# A nanobody against a DUF1700 domain-containing protein from *Streptococcus equi*

## The surface and the starting binder

The binder covers a helical surface of the target where acidic side chains stand beside greasy ones. The target is a DUF1700 domain-containing protein, and the binder is a nanobody. Both structures and outcomes are computed, and no effect on binding described here has been measured.

Target sequence: MTKQDFLDKLKQQINHLPQKDYQEIIDHFTEYFDEAGPDHEQAILKELGNPEDIAKELLKALDLPEKNRRR

Starting nanobody: QVQLVESGGGLVQAGGSLRLACIASGRTSSILIMAWFRQAPGKEREFVAAIFWSTGSAYYGESVKGRFTISRDNAKNTVYLQMNRLKPEDTAVYFCAALVPSGGGGGYAGWYTFWGQGTQVTVSS

Computed backbone of the complex, before any changes:
């Protein structure tokens, strides 16, 4: 998994949010990767884990449903 | 680390209003979302409201929508909860929370939330 793969998957899970909140979340994680630099990309991806799970927890923190119903 | 301290709780009559405050200190520049939760005795913790720290976009639980307003003052590192038309069912301990998604070494980035000690709100009928 790459930084771009992570961000693309995260975007897919949260693109139903208002544009400014969507962009703030994406910018937050993008800055997190950029501050650490490419040498630390794999360590950060391992720490963050699955982008779908991150999206689930962000939506839960806002009391919002997941984009696709779980079943 | 982020530390959160709530204030403004108390006893109020039904139909009344209260304003809670939560002051954040420590590494507050990394906060993405500030939120209020509440817990009544014997019940699970319930989401009340959340606000994006930088954009000010606000989100509300259904039971408080239209009655409560979350706001923030970034210069004071403070989030507020204005509670209007209070009902006895609003009685709970109210907790401030900060969501700080970070890769801080535990395999739980994005889960990492700091909590305050809570402030009691009691609404009498």
């Amino acid at each position: 998994m790459t930084k771009q793969d992570f961000l693309d998957k995260l975007k897919q899970q949260i693109n139903h949010l208002p544009q400014k909140d969507y962009q703030e979340i994406i910018d937050h994680f993008t800055e997190y990767f950029d501050e650490a630099g490419p040498d630390h990309e794999q360590a950060i991806l391992k720490e963050l884990g699955n982008p779908e799970d991150i999206a689930k927890e962000l939506l839960k923190a806002l009391d919002l449903p997941e984009k696709n119903r779980r079943r | 680390q982020v530390q959160l301290v709530e204030s403004g709780g108390g006893l109020v009559q039904a139909g009344g209003s209260l304003r809670l405050a939560c002051i954040a200190s420590g590494r507050t520049s990394s906060i993405l979302i500030m939120a209020w939760f509440r817990q009544a005795p014997g019940k699970e913790r319930e989401f009340v409201a959340a606000i994006f720290w930088s954009t000010g976009s606000a989100y509300y639980g259904e039971s408080v929508k239209g009655r409560f307003t979350i706001s923030r003052d970034n210069a004071k590192n403070t989030v507020y909860l204005q509670m209007n038309r209070l009902k006895p069912e609003d009685t709970a301990v109210y907790f401030c929370a900060a969501l700080v998604p970070s890769g801080g070494g535990g395999g739980y980035a994005g889960w990492y939330t700091f909590w305050g000690q809570g402030t009691q709100v009691t609404v009498s009928s």

Residues are numbered sequentially along each chain. On the target, D21, E24, H28, E31 and Y32 form a largely polar strip, while L58, A61, L62 and L64 offer a hydrophobic patch. In the starting model, the binder's CDR2 meets the strip through S54, T55, S57 and Y59, its I33 rests on L62, and its CDR3 reaches H28, F29, Y32, L48 and E57. Each round is compared with the best design so far, the incumbent, which is replaced only by a variant predicted to bind better.

## Round 1: W111G

For the W111G variant, affinity for the target is predicted to rise sharply relative to the incumbent. W111, in CDR3, lies against the target's E57, and glycine all but gives that contact up. Elsewhere the binder's S30 gains a backbone hydrogen bond to H28 and Y108 reaches I54, though Y59 no longer packs against D21. A plausible reading is that a bulky aromatic ring gains little from an acidic partner. G111 is carried forward.

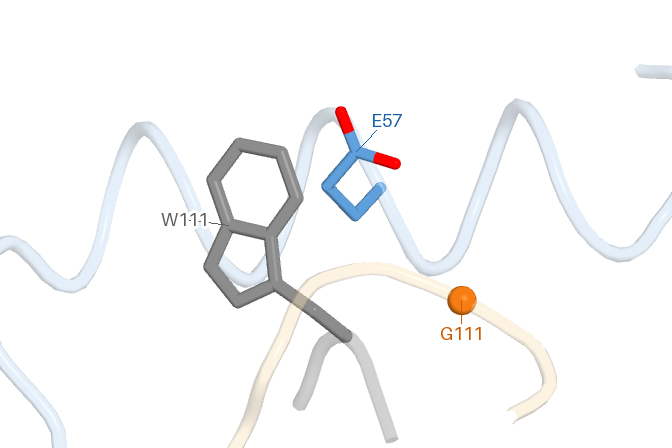
Close-up of W111G, with the old side chain in gray, the new one in orange and the target's E57 in blue. Here and below, any dashes link polar atoms that lie close in one sampled model; the text counts only contacts that most of the models share.

## Round 2: Y59I

For the Y59I variant, we would expect binding to be much weaker than the incumbent's. Y59, in CDR2, hydrogen-bonds to the target's D21 and rests on L62 and L64. Isoleucine keeps both leucine contacts but loses the hydrogen bond, and the modeled pose shifts. The likely reason is that a purely hydrophobic side chain cannot satisfy D21. The incumbent keeps Y59.

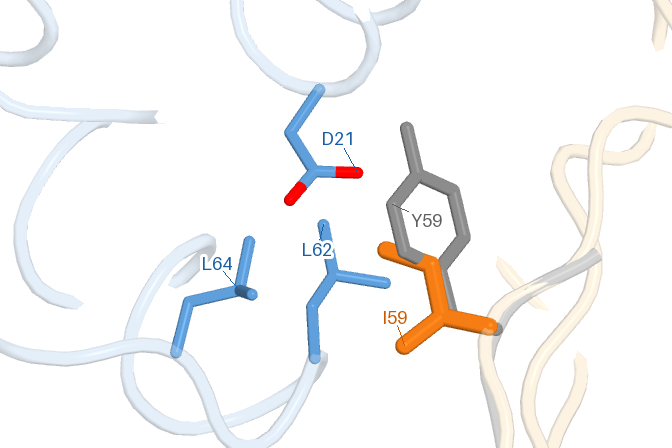
Close-up of Y59I, the old binder laid onto the new pose, with the target's D21, L62 and L64.

## Round 3: S57N and S102D

Carrying S57N and S102D, the binder is predicted to be severely impaired in binding relative to the incumbent. In CDR2, N57 keeps the serine's hydrogen bond to the target's D21 and adds packing there. In CDR3, D102 stays against Y32, as S102 did. These contacts do not explain so large a drop. One possibility is that D102 brings negative charge to an already acidic surface, but the pair cannot be separated. Neither substitution is kept.

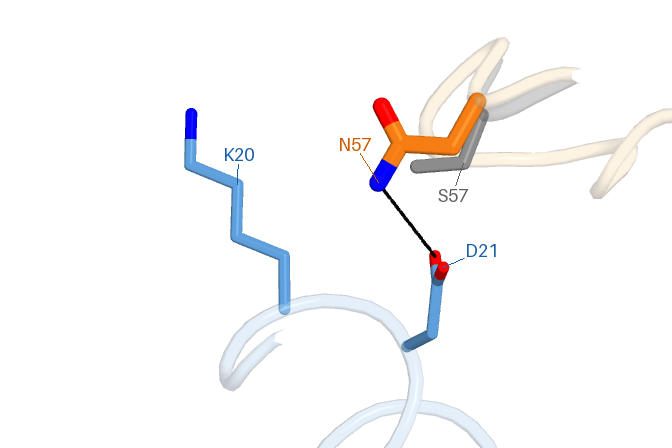
Close-up of S57N, with the target's K20 and D21.

## Round 4: S54R and P101V

Swapping in S54R and P101V is predicted to leave the nanobody a stronger binder of the target than the incumbent. In CDR2, S54 makes a hydrogen bond to the target's E24; R54 instead forms salt bridges with E24 and E31 and also packs against H28. In CDR3, V101 retains the proline's contacts with H28 and F29 and adds Y32. Positive charge facing two glutamates probably helps, although the valine may share the credit. Both substitutions enter the incumbent.

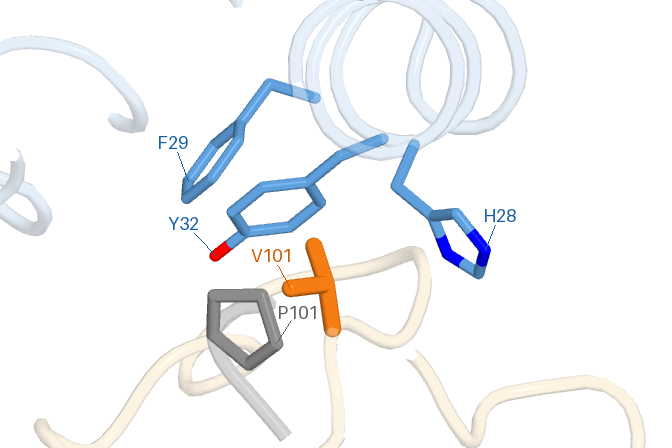
Close-up of P101V, with the target's H28, F29 and Y32.

## Round 5: R54I and L99D

In the modeled complex, the R54I and L99D double mutant looks like a large step backward. The incumbent's R54 pairs with the target's E24 and E31, while L99, in CDR3, sits against L58. Neither replacement can be placed with confidence, so there are no new contacts to interpret. The chemistry is unfavorable at both sites: isoleucine cannot pair with the glutamates, and aspartate is a poor partner for a leucine. The incumbent stands.

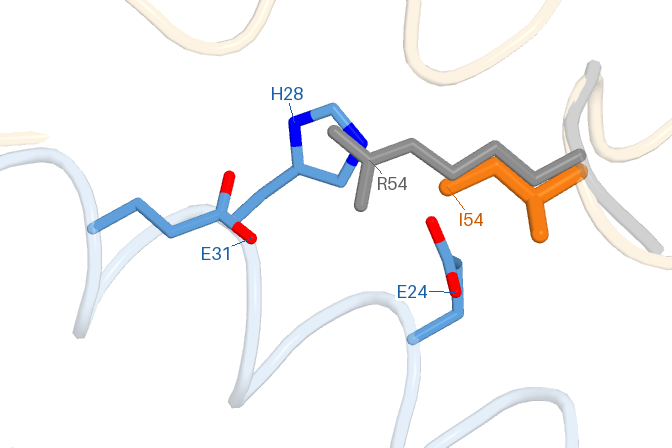
Close-up of R54I, the variant laid onto the earlier design's pose, with the target's E24, H28 and E31.

## Round 6: I33A, R54S and G103P

If the binder takes on I33A, R54S and G103P, its engagement with the target is predicted to be badly impaired. In CDR1, A33 is left only grazing the target's L62, which I33 had covered. S54 hydrogen-bonds to E24 but has no salt bridge to E24 or E31. In CDR3, P103 loses the glycine's backbone hydrogen bond to E35 and rests on E47 and L48 instead. Lost hydrophobic bulk and lost charge may both contribute; the trio does not say which matters more. None is retained.

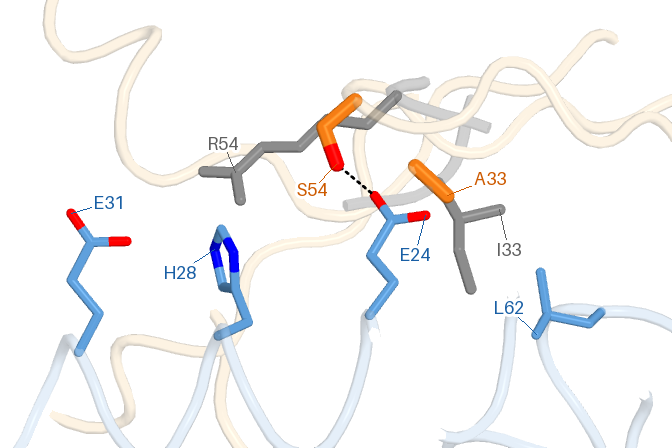
Close-up of R54S and I33A, with the target's E24, H28, E31 and L62.

## Round 7: L32F, R54S and Y112E

For the L32F, R54S and Y112E variant, predicted affinity for the target falls far below the incumbent's. F32, in CDR1, keeps I25 and H28 and adds L58, but no longer meets E24. S54 again trades the salt bridges for a hydrogen bond to E24. In CDR3, Y112 had packed against the target's A61 and hydrogen-bonded to its backbone; E112 holds no lasting contact. Losing the arginine while adding a glutamate is a poor exchange on an acidic surface, which may underlie the drop. The incumbent is unchanged.

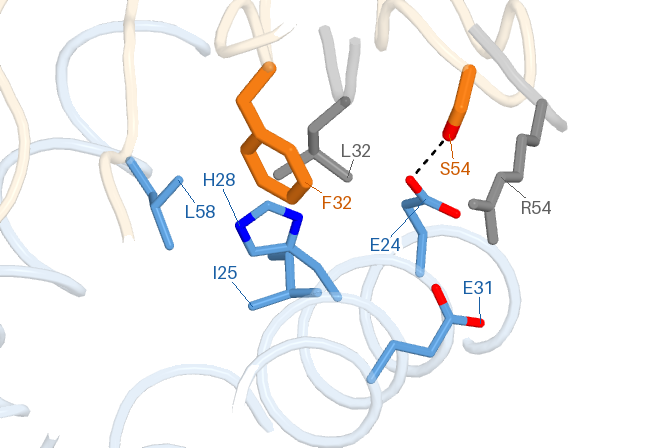
Close-up of L32F and R54S, with the target's E24, I25, H28, E31 and L58.

## Round 8: G105T, Y108S and Y112W

For the G105T, Y108S and Y112W variant, we would expect binding to be weaker than the incumbent's. All three sites lie in CDR3. Position 105 has no lasting target contact before or after. S108 loses the tyrosine's packing against the target's F29 and I54, and W112 moves to L58, giving up both contacts with A61. The loss of aromatic surface at 108 is one likely cost, though the changes arrive together. All three are dropped.

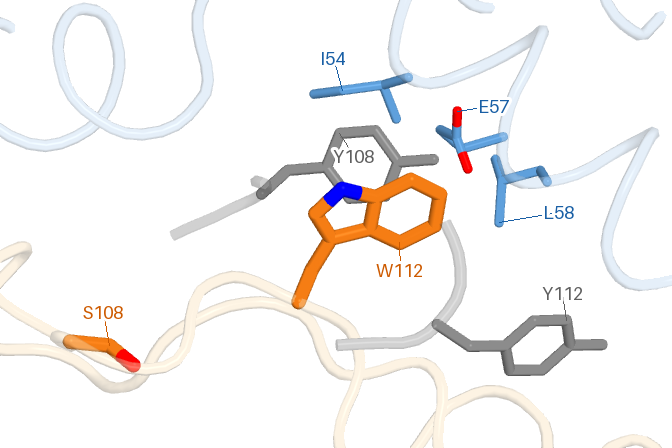
Close-up of Y112W and Y108S, the old binder laid onto the new pose, with the target's I54, E57 and L58.

## Round 9: S30P and G107Y

Carrying S30P and G107Y, the binder is predicted to be essentially unchanged in binding relative to the incumbent. Residue 30, in CDR1, only grazes the target's H28 either way. In CDR3, Y107 settles against Y32, where glycine had made slight contact with Y32 and E47. Meanwhile R54 loses its salt bridge with E24, while R54 and T55 gain backbone hydrogen bonds to that residue. These gains and losses may roughly cancel. The incumbent stays as it was.

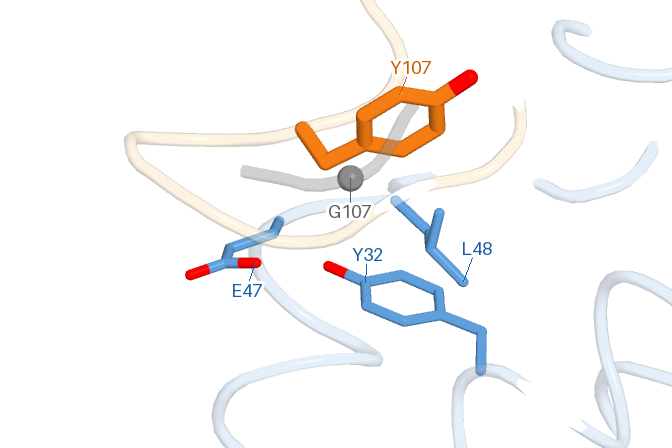
Close-up of G107Y, with the target's Y32, E47 and L48.

## Round 10: F52L, R54H and S57R

Swapping in F52L, R54H and S57R is predicted to leave the nanobody a weaker binder of the target than the incumbent. All three sites are in CDR2. L52 keeps D21 but loses the phenylalanine's contacts with E24, I25 and L62. H54 still meets E24, without the salt bridges to E24 and E31. R57 forms a salt bridge with D21, in place of the serine's hydrogen bonds to K20 and D21. The new charge pair apparently does not repay the losses around it. The incumbent remains.

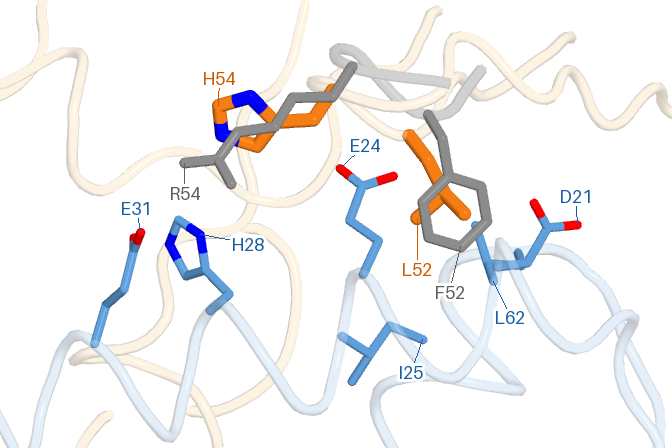
Close-up of F52L and R54H, with the target's D21, E24, I25, H28, E31 and L62.

## Round 11: L32F

In the modeled complex, the L32F mutant looks like a large step backward. In CDR1, F32 retains every target contact of L32, with E24, I25 and H28, and adds L58. The only listed loss is V101's contact with F29. The contacts therefore do not account for the size of the effect; the bulkier ring may fit poorly, but that is conjecture. Tested alone here, the substitution is predicted to be harmful in itself. L32 stays.

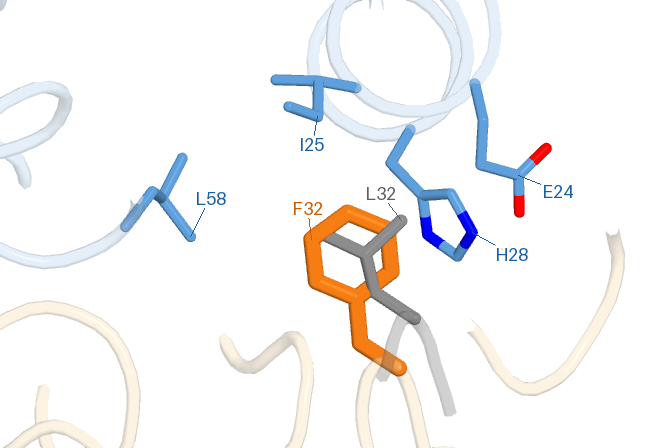
Close-up of L32F, with the target's E24, I25, H28 and L58.

## Round 12: R54T, V101S and G105H

If the binder takes on R54T, V101S and G105H, its engagement with the target is predicted to be badly impaired. T54 keeps a hydrogen bond and packing at E24 but has no salt bridge. In CDR3, S101 hydrogen-bonds to the target's H28 yet loses F29 and Y32, which V101 had covered. H105, like G105, makes no lasting contact. Reduced charge and reduced hydrophobic cover are both plausible causes. The incumbent keeps R54, V101 and G105.

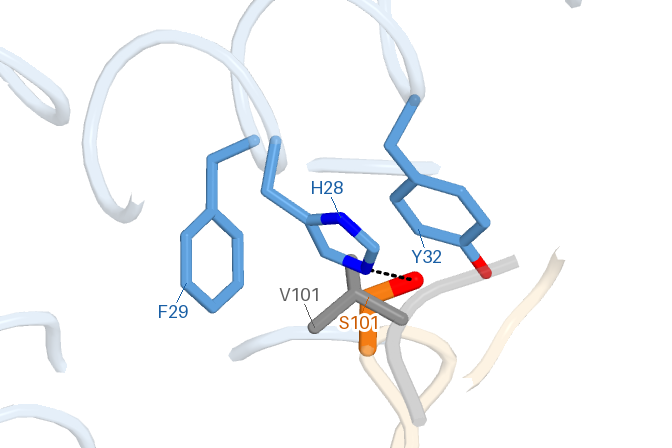
Close-up of V101S, with the target's H28, F29 and Y32.

## Round 13: G104N and G107E

For the G104N and G107E variant, predicted affinity for the target stays level with the incumbent's. Both glycines sit in CDR3 at the margin of the interface. N104 loses a slight contact with the target's E47, and E107 only skims that same residue, no longer reaching Y32. With so little contact at stake, a small effect is unsurprising. Neither substitution is adopted.

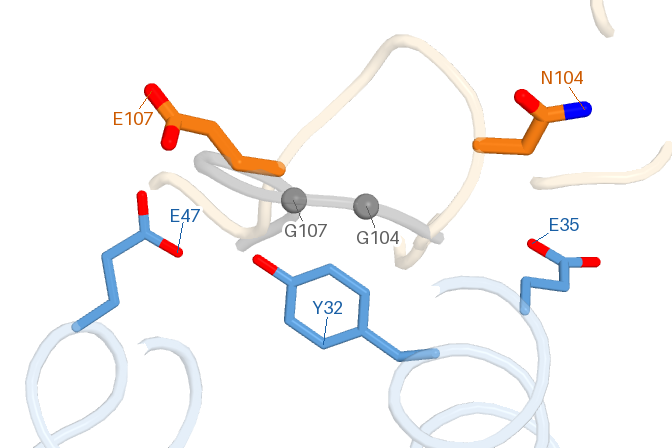
Close-up of G104N and G107E, the old binder laid onto the new pose, with the target's Y32, E35 and E47.

## Round 14: F52L, T55S and G106Y

For the F52L, T55S and G106Y variant, we would expect binding to be stronger than the incumbent's. In CDR2, L52 keeps D21 and E24 but gives up I25 and L62. S55 hydrogen-bonds to D21 and E24, adds a backbone hydrogen bond to E24, and packs against K20. W53 and R54 also gain backbone hydrogen bonds to E24, while R54 loses its salt bridge there. In CDR3, Y106 has no lasting target contact. Denser hydrogen bonding at E24 may explain the gain, but no single substitution can claim it. All three are carried forward.

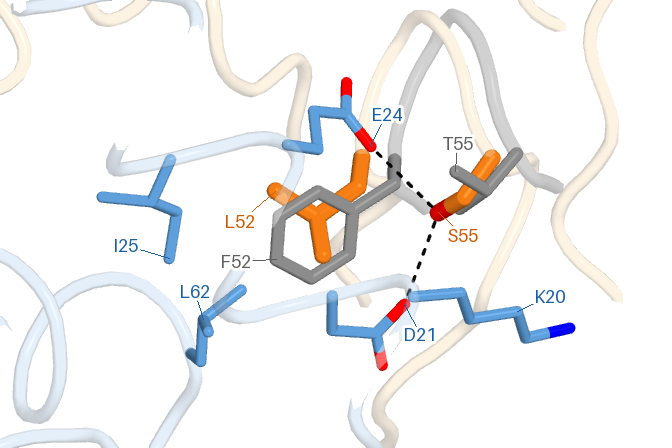
Close-up of F52L and T55S, with the target's K20, D21, E24, I25 and L62.

## Round 15: S29V and S57R

Carrying S29V and S57R, the binder is predicted to be impaired in binding relative to the incumbent. Residue 29, in CDR1, merely grazes the target's H28 in both models. In CDR2, R57 replaces the serine's hydrogen bond to D21 with a salt bridge, but neighboring S55 loses its hydrogen bond to D21 and its packing on K20. The larger side chain may gain its charge pair at its neighbor's expense. The incumbent keeps both serines.

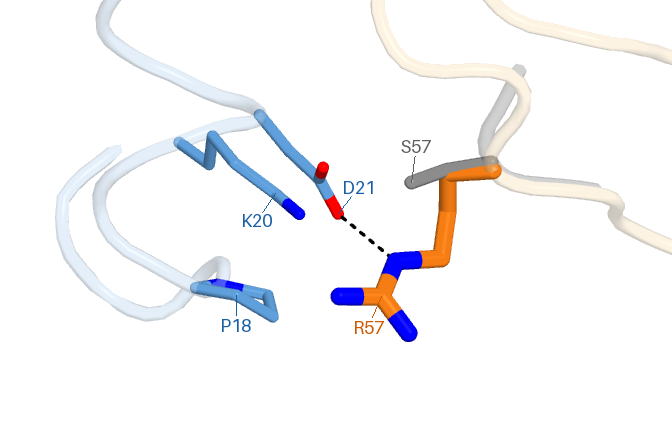
Close-up of S57R, with the target's P18, K20 and D21.

## Round 16: S55A

Swapping in S55A is predicted to leave the nanobody an equally good binder of the target. A55, in CDR2, retains the packing on K20 and the backbone hydrogen bond to E24, but loses the serine's side-chain hydrogen bonds to D21 and E24. Small gains appear elsewhere, including L32 against E24 and Y108 against L48. The surrounding contacts probably compensate for the missing hydroxyl. With no predicted advantage, alanine is not adopted.

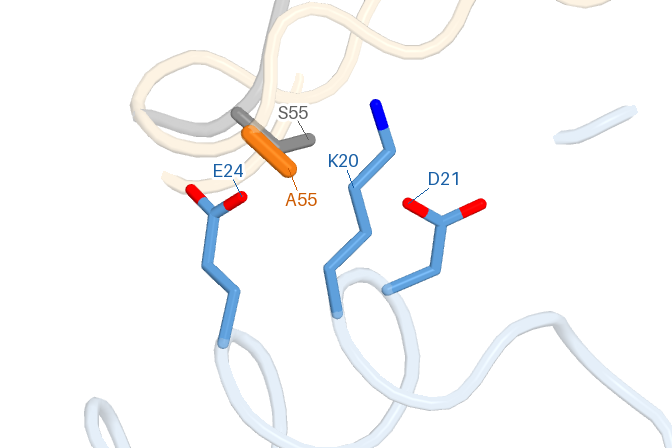
Close-up of S55A, with the target's K20, D21 and E24.

## The best design

The overall best is the design from round 14, which carries W111G, S54R, P101V, F52L, T55S and G106Y. It is predicted to bind far better than the starting nanobody.

Final nanobody: QVQLVESGGGLVQAGGSLRLACIASGRTSSILIMAWFRQAPGKEREFVAAILWRSGSAYYGESVKGRFTISRDNAKNTVYLQMNRLKPEDTAVYFCAALVVSGGGYGYAGGYTFWGQGTQVTVSS

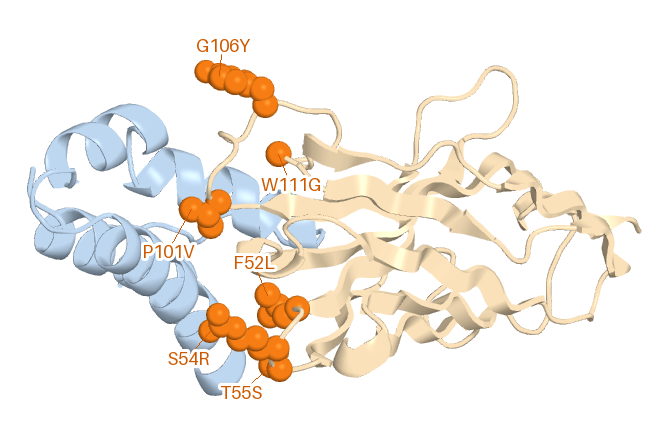
The whole final complex, with the target in pale blue, the binder in pale orange and the side chains that differ from the start as orange spheres.

## What this target wants from a binder

The predictions favor a CDR2 that answers the target's acidic strip. Arginine at 54 suits E24 and E31; isoleucine, serine, histidine and threonine there all appear in weaker variants, though always with other changes. Tyrosine at 59 has firmer support, since isoleucine alone is predicted to be costly: the site wants a side chain that both packs on leucines and hydrogen-bonds to D21. Serine is the safer choice at 57, where asparagine and arginine appear only in losing combinations. Position 55 accepts serine or alanine about equally. Leucine at 52 occurs in both a weaker and a stronger trio, so its own value is unresolved.

The hydrophobic positions call for fit as well as greasiness. Leucine at 32 is clearly favored over phenylalanine. Isoleucine at 33, leucine at 99, valine at 101 and tyrosine at 112 all cover apolar parts of the target, and the replacements tried there occur only in weaker variants, with the blame shared. In CDR3, tryptophan at 111 is best avoided, while positions 104 and 107 tolerate change with little predicted effect. Added acidic side chains deserve caution where they would face the acidic strip or the leucine patch, although glutamate at the marginal position 107 appears harmless.